# Reading a minibinder's interface with a cysteine hydrolase

The binder covers a patch of helices and loops on a cysteine hydrolase from Bacillales, where aromatic rings and methionines lie among charged side chains. Everything said here about structure and binding comes from computed predictions, not measurements.

Target: MQLSNTALLLIDFINNLDFPEGELLRPQGEEAAKQAKKLKAKVKEQNLPVIYVNDNYGQWKQSFQGIVKFCTDERSKGKKMSETVLPEEDDYFILKPQFSGFFETQLELLLEQLKVQNIILAGVAGDKCIHFTANDAYMRGYSIYVPKDCTASNYEASNSRALFLMEDIMGADTTRSTHMELP

Starting binder: SEEERIRAYDAMRAEHQMETYRELFRKNGGRVPPLAKSFARRVLRFYLSEAERLGDDELRDLILRYLREIDQ

A model of the two together, with the target as the first chain:
């Protein structure tokens, strides 16, 4: 039973980066994954849940483990990023078909069963899946934390704009994971 | 260009805002909680202002339709 009602959502770090301009995301996505790995360790030390919320990349017949294998293959452009934050046996997972982790998924049901009130979002892209998921979490009454060192976008300006909007419109706490106290 | 990326991004965000608003509408039997409704309006008004600043008449008109739907 968790004591702080907090969960870490790891969004789309398991990724093959096989989309137009995926190479633009790779270097800062790899850095965000390094910081997210450290954050995950802190969260696990507090016995708080970690939930992988991951695009299925149109592969409706694949399990999450199949997606992990696909994204860590030797030919995957996202191999390094994906391997940095591999799922552990006691981690949760939700596959999503669109940007938002909430839209048309079972994420809200899982969070309710875990009694979560505070959501820490880490992942890629900051101006896509992170922002869309934060929006939907806010509409459902969750408190939102988006440590800025644990997210990345194809373009720095796009990432900064998304972080600003999440902070300004949703009251998201964007304190770096290195200086953040787990809520 | 950055401006083209902003226009594309804002269009996707505005559309998603309405999709998730409609999802909550259906989930709650035709009512959206007042705070979620005011949030959706605030988000759409931000993107309306951006569409106007960028001269994106199609996005402006779309968002105005979305805001009317929220107000019904």
């Amino acid at each position: 039973m968790q004591l702080s009602n907090t969960a870490l959502l790891l969004i789309d770090f398991i990724n093959n980066l096989d989309f137009p301009e995926g190479e633009l995301l790779r270097p800062q996505g790899e850095e965000a994954a390094k910081q997210a790995k450290k954050l995950k360790a802190k969260v696990k030390e507090q016995n708080l849940p970690v939930i992988y919320v991951n695009d299925n990349y149109g592969q409706w017949k694949q399990s999450f483990q199949g997606i992990v294998k696909f994204c860590t293959d030797e030919r995957s452009k996202g191999k390094k990023m994906s391997e940095t934050v591999l799922p552990e046996e006691d981690d949760y997972f939700i596959l999503k078909p669109q940007f938002s982790g909430f839209f048309e998924t079972q994420l809200e049901l899982l969070l309710e069963q875990l009694k979560v009130q505070n959501i820490i979002l880490a992942g890629v892209a900051g101006d896509k899946c992170i922002h869309f998921t934060a929006n939907d979490a806010y509409m459902r009454g969750y408190s939102i934390y988006v440590p800025k060192d644990c997210t990345a976008s194809n373009y720095e300006a796009s990432n900064s704009r998304a972080l600003f909007l999440m902070e300004d419109i949703m009251g998201a706490d964007t304190t770096r994971s290195t200086h953040m106290e787990l809520p | 260009s950055e401006e083209e990326r902003i226009r594309a991004y804002d269009a996707m965000r505005a559309e998603h805002q309405m999709e998730t608003y409609r999802e909550l509408f259906r989930k709650n039997g035709g009512r959206v909680p007042p705070l979620a409704k005011s949030f959706a309006r605030r988000v759409l008004r931000f993107y309306l202002s951006e569409a106007e600043r960028l001269g994106d008449d199609e996005l402006r008109d779309l968002i105005l339709r979305y805001l009317r739907e929220i107000d019904q």

The binder has 72 residues; below, numbers up to 72 are the binder's and higher ones the target's. Its helix 1 runs from Y155 and R161 past F132 and D136 to R140, while helix 2 lies against Y138, M139 and I169. Each variant is built on, and compared with, the best so far: the working design.

## Variant 1

Would R5->K/T20->P make the binder better? Probably not; it is predicted to be far worse. In helix 1, R5 rests against Y155, while T20 hydrogen-bonds to D136 and touches M139. The variant cannot be placed reliably on the target. Proline lacks threonine's hydroxyl and disrupts helices, making it the likelier cause.

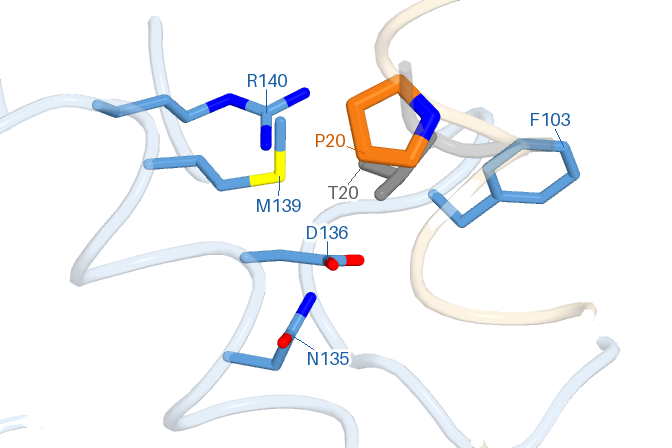
T20->P overlaid on the earlier pose near D136 and M139, with the old side chain gray, the new orange and target residues blue. Throughout, dashed lines are the polar contacts of just the one model drawn; some don't hold up in repeat predictions, and the text doesn't count them.

## Variant 2

How does R5->Y/Y9->Q look for binding? Unremarkable, with predicted binding about unchanged. Y5 keeps the Y155 contact, adds S158 and hydrogen-bonds to D127. Position 9 gives up D127 and a hydrogen bond to H131 to lean on K128. Gains and losses may cancel.

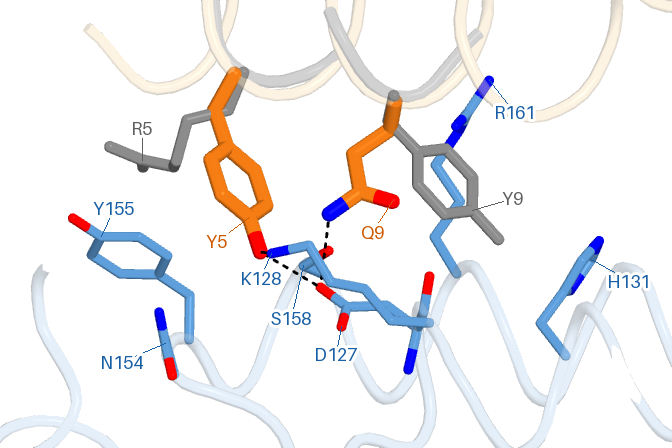
R5->Y/Y9->Q near D127, K128, H131 and Y155.

## Variant 3

Does D10->N/R13->L gain or lose affinity for the target? It is predicted to gain. In helix 1, position 10 loses its salt bridge to R161. Position 13 loses a hydrogen bond to N135 but stays against H131 and F132, whose rings may suit leucine better than a charged side chain. Neither replacement is tested alone, and both enter the working design.

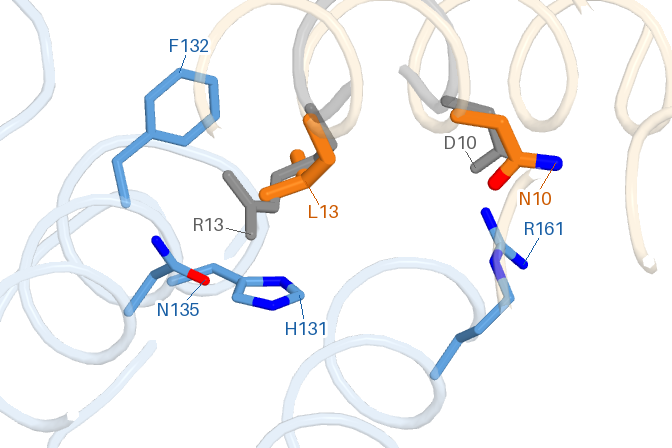
D10->N/R13->L near H131, F132, N135 and R161.

## Variant 4

Is I6->L/L13->E/E23->K/L24->I harmful or helpful? Harmful, by prediction. E13 bonds to H131 and R161 but puts charge back beside the rings. Further along helix 1, K23 trades a salt bridge with R140 for one with E104 and leaves F103. L6 and I24 keep the same neighbours, so the charge changes seem the likelier culprits.

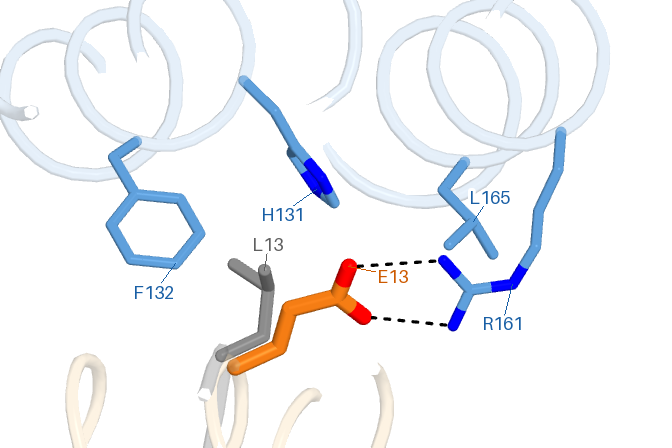
L13->E beside H131, F132 and R161.

## Variant 5

Would H16->Y/F39->E/R42->D/F46->V improve the binder? Probably not; its computed binding is far worse. Y16 retains histidine's hydrogen bond to D136. In helix 2, however, F39 spans N135, Y138, M139, I169 and M170, whereas E39 reaches only Y138. D42 loses the bond to I169's backbone, and V46 leaves L165. Acids probably suit this greasy patch poorly.

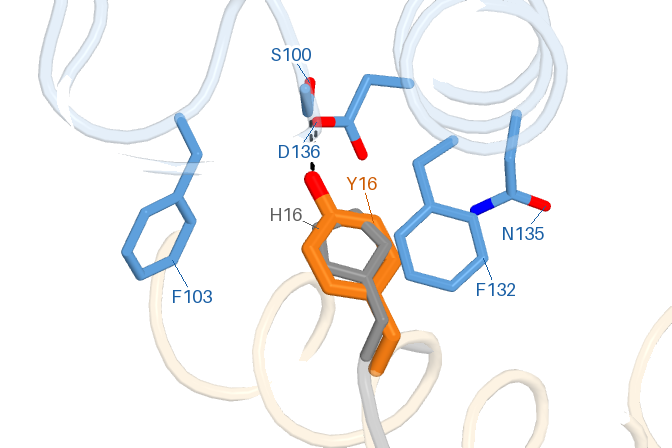
H16->Y among S100, F132 and D136.

## Variant 6

How does M12->W/H16->K/T20->Y/Y47->M look for binding? Very poor; predicted binding deteriorates sharply. Beforehand, M12 touches K128, H16 and T20 both hydrogen-bond to D136, and Y47 only grazes the target. Afterwards no dependable binding arrangement emerges, perhaps because both partners of D136 change together.

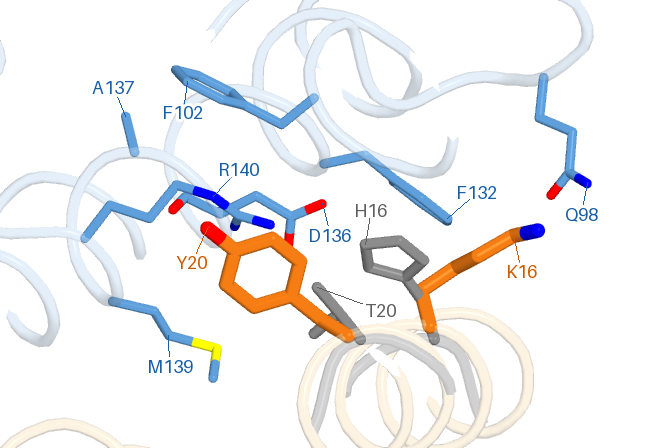
H16->K/T20->Y overlaid on the earlier pose near F132, D136 and M139.

## Variant 7

Does Y21->F/L24->R gain or lose affinity? Neither; predicted affinity is about the same. Position 21 loses only a faint touch on M139. Late in helix 1, R24 keeps leucine's M139 contact and pairs with E108, but repulsion from nearby R140 may offset that attraction.

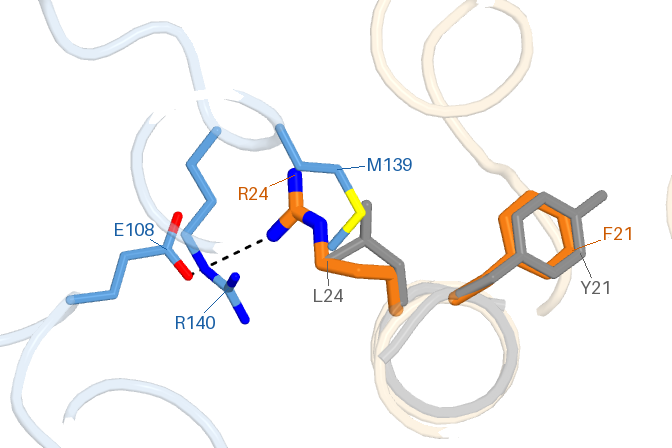
Y21->F/L24->R near E108, M139 and R140.

## Variant 8

Is E23->Y/F39->L harmful or helpful? Harmful, the prediction suggests. Y23 gives up the R140 salt bridge, the hydrogen bond to E104's backbone and contact with F103. L39 keeps only Y138 of phenylalanine's partners, so being hydrophobic may not suffice there.

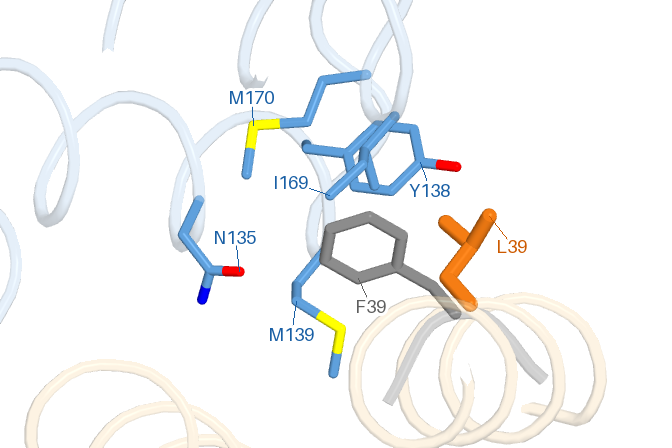
F39->L facing Y138, M139, I169 and M170.

## Variant 9

Would R5->D/Q17->S make the binder better? Probably not; it is modelled as far worse. D5 leaves Y155, while S17 preserves glutamine's hydrogen bond to N135. Elsewhere, Y9, M12 and E19 lose contacts, hinting that helix 1 sits differently, though the contacts do not clearly explain so large a drop.

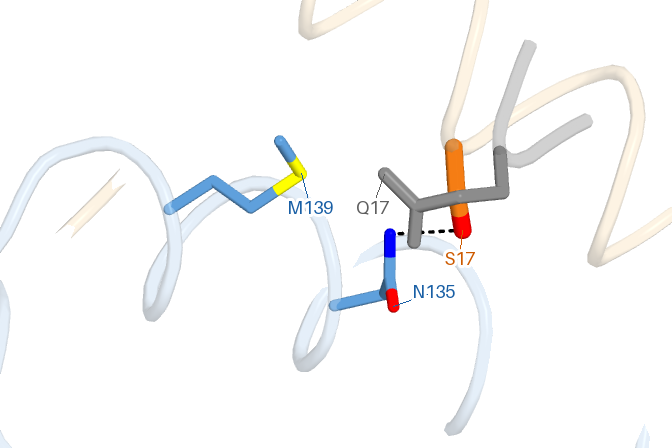
Q17->S beside N135 and M139.

## Variant 10

How does H16->M/F39->L look for binding? Very poor; computed binding falls steeply. M16 still touches F132 but loses F103 and the hydrogen bond to D136, which methionine's side chain cannot donate. L39 holds only Y138 and M139. Loosening both helices at once may explain the fall.

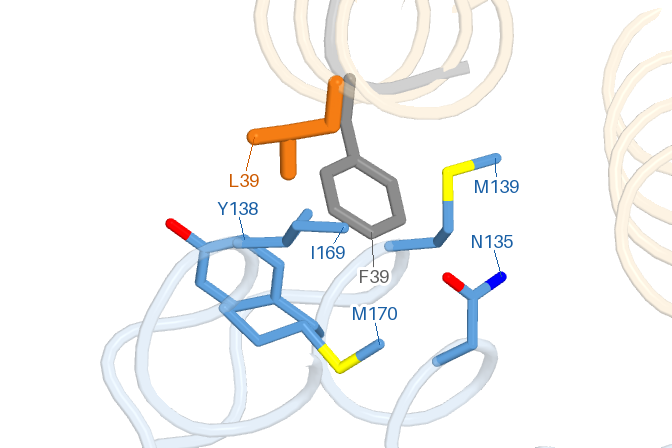
F39->L near N135, Y138, M139 and I169.

## Variant 11

Does R5->A/Y9->S/E19->Y/F39->Q gain or lose affinity? It is expected to lose. The small A5 and S9 abandon their predecessors' contacts, and Q39 misses N135, I169 and M170. Y19 stays on F103 and adds a hydrogen bond to E104, apparently too little to repay the lost packing.

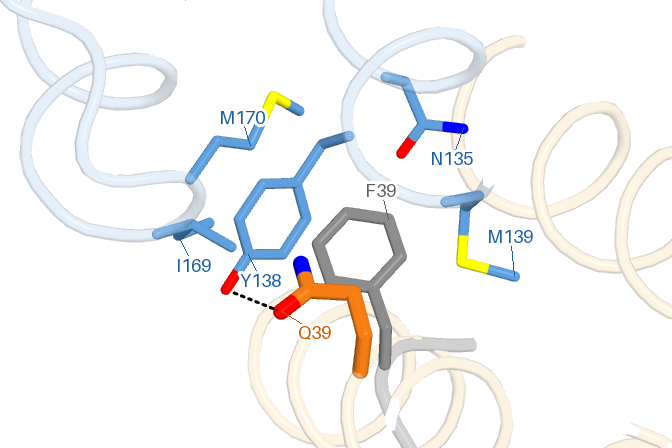
F39->Q facing Y138, M139, I169 and M170.

## Variant 12

Is E23->I/L24->P harmful or helpful? Harmful, as modelled. I23 lies against F103 and E104 but cannot make glutamate's salt bridge or hydrogen bond. P24 loses M139 and may also distort helix 1.

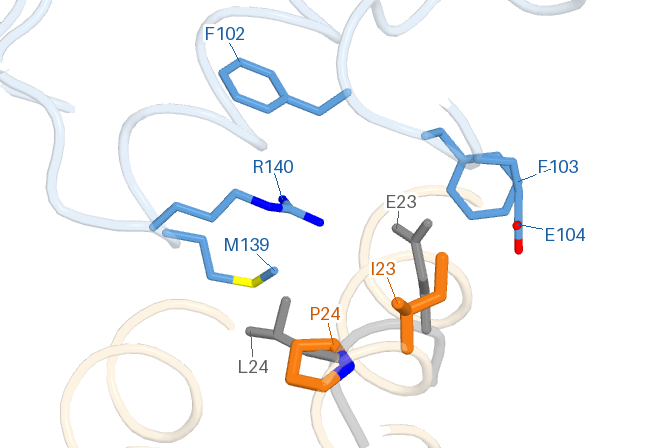
E23->I/L24->P near F103, E104, M139 and R140.

## Variant 13

Would A11->G/E19->K improve the binder? Probably not; predicted binding looks unchanged. Position 11 has no lasting target contact either way. K19 stays on F103 and adds a hydrogen bond to Q98, suggesting that this helix 1 position tolerates either charge.

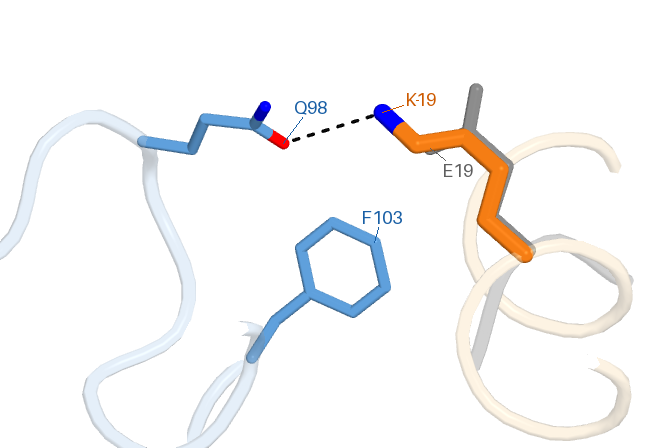
E19->K beside Q98 and F103.

## Variant 14

How does Y9->I/L35->H/F46->H/S49->A look for binding? Promising: predicted binding improves. I9 trades D127, H131 and L165 for K128. In helix 2, where L35 has no stable contact, H35 hydrogen-bonds to Y138's backbone and nestles against Y138 and M139. H46 keeps L165 and I169, and position 49 stays off the target. The new foothold at 35 is a plausible cause, but it is not isolated. All four replacements join the working design.

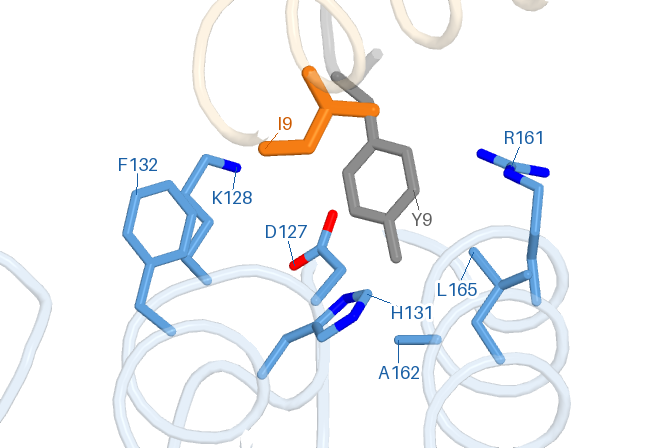
Y9->I near D127, K128, H131 and L165.

## Variant 15

Does L13->I/A36->L gain or lose affinity? It is predicted to lose heavily. I13 still meets H131 and F132, and L36 presses on M139, which alanine only brushes. Meanwhile E23 and R26 lose their bonds to E104. Added bulk or altered branching may shift the binder, but the contacts leave the cause uncertain.

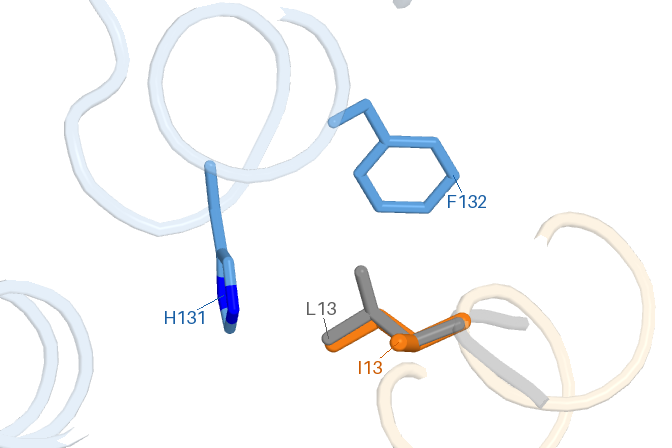
L13->I against H131 and F132.

## Variant 16

Is A8->R/S38->A harmful or helpful? Neither, by prediction. Position 8 in helix 1 and position 38 in helix 2 make no lasting target contact before or after, which probably explains the indifference.

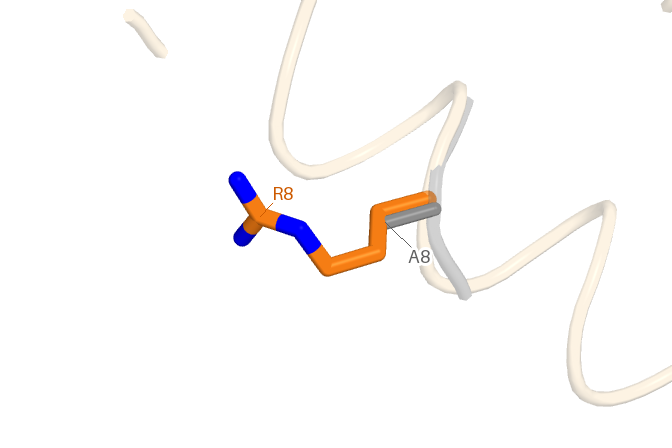
A8->R, with no target residue close enough to draw.

## Variant 17

Would E2->K/Y21->W/F39->I/V43->W make the binder better? Probably not; predicted binding is far worse. Positions 2 and 21 hardly engage the target. I39 keeps only Y138, and although the much larger W43 reaches H131, I169 and M170, E23 slips from F103 and E104. A ring added nearby does not seem to substitute for F39.

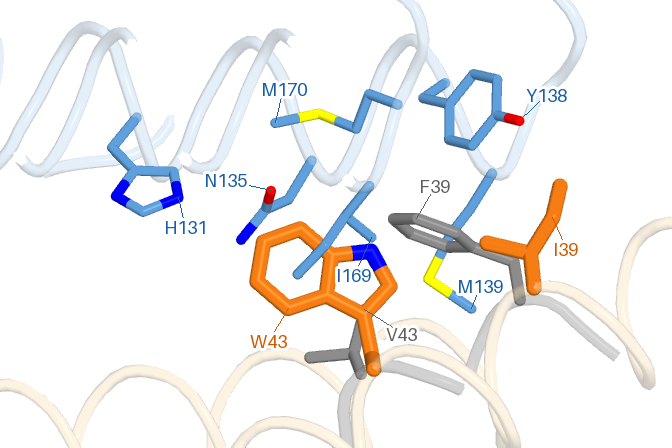
F39->I/V43->W near H131, Y138, I169 and M170.

## Variant 18

How does I6->Y/H16->T/Y21->H/E23->Y look for binding? Very poor; modelled binding deteriorates greatly. Positions 6 and 21 keep their neighbours, but T16 loses D136 and F103, retaining only F132. Y23 hydrogen-bonds to E108 and touches R140, giving up the salt bridge and the E104 bond. Losing these polar anchors is the likeliest explanation.

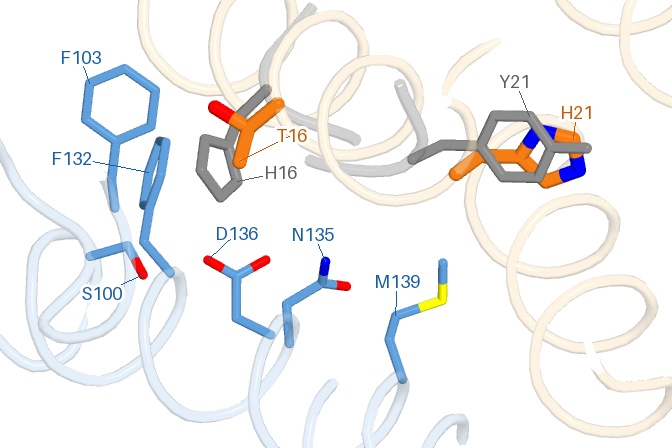
H16->T/Y21->H near F103, F132, D136 and M139.

## What this target wants from a binder

The best design is variant 14, which carries Y9->I/D10->N/R13->L/L35->H/F46->H/S49->A. It is predicted to bind better than the start, with a confidently modelled interface.

Final binder: SEEERIRAINAMLAEHQMETYRELFRKNGGRVPPHAKSFARRVLRHYLAEAERLGDDELRDLILRYLREIDQ

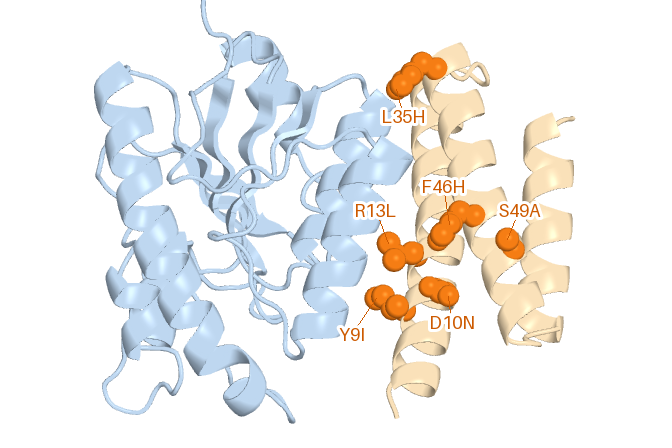
The final complex, with the target pale blue, the binder pale orange and side chains that differ from the start as orange spheres.

On helix 1, the predictions favor leucine at 13 against H131 and F132, the hydrogen-bonding H16 and T20 at D136, and glutamate at 23 linking R140 with E104's backbone. On helix 2, they favor phenylalanine at 39, spread across the hydrophobic patch of Y138, M139, I169 and M170, with histidine at 35 beside Y138 and arginine at 42 reaching I169's backbone.

Positions 8, 11 and 38 appear tolerant, and position 9 need not be tyrosine. The predictions argue against proline in helix 1, charge at 13, extra bulk at 36, and replacing H16, E23 or F39. Because every variant combines replacements, each of these preferences remains an inference.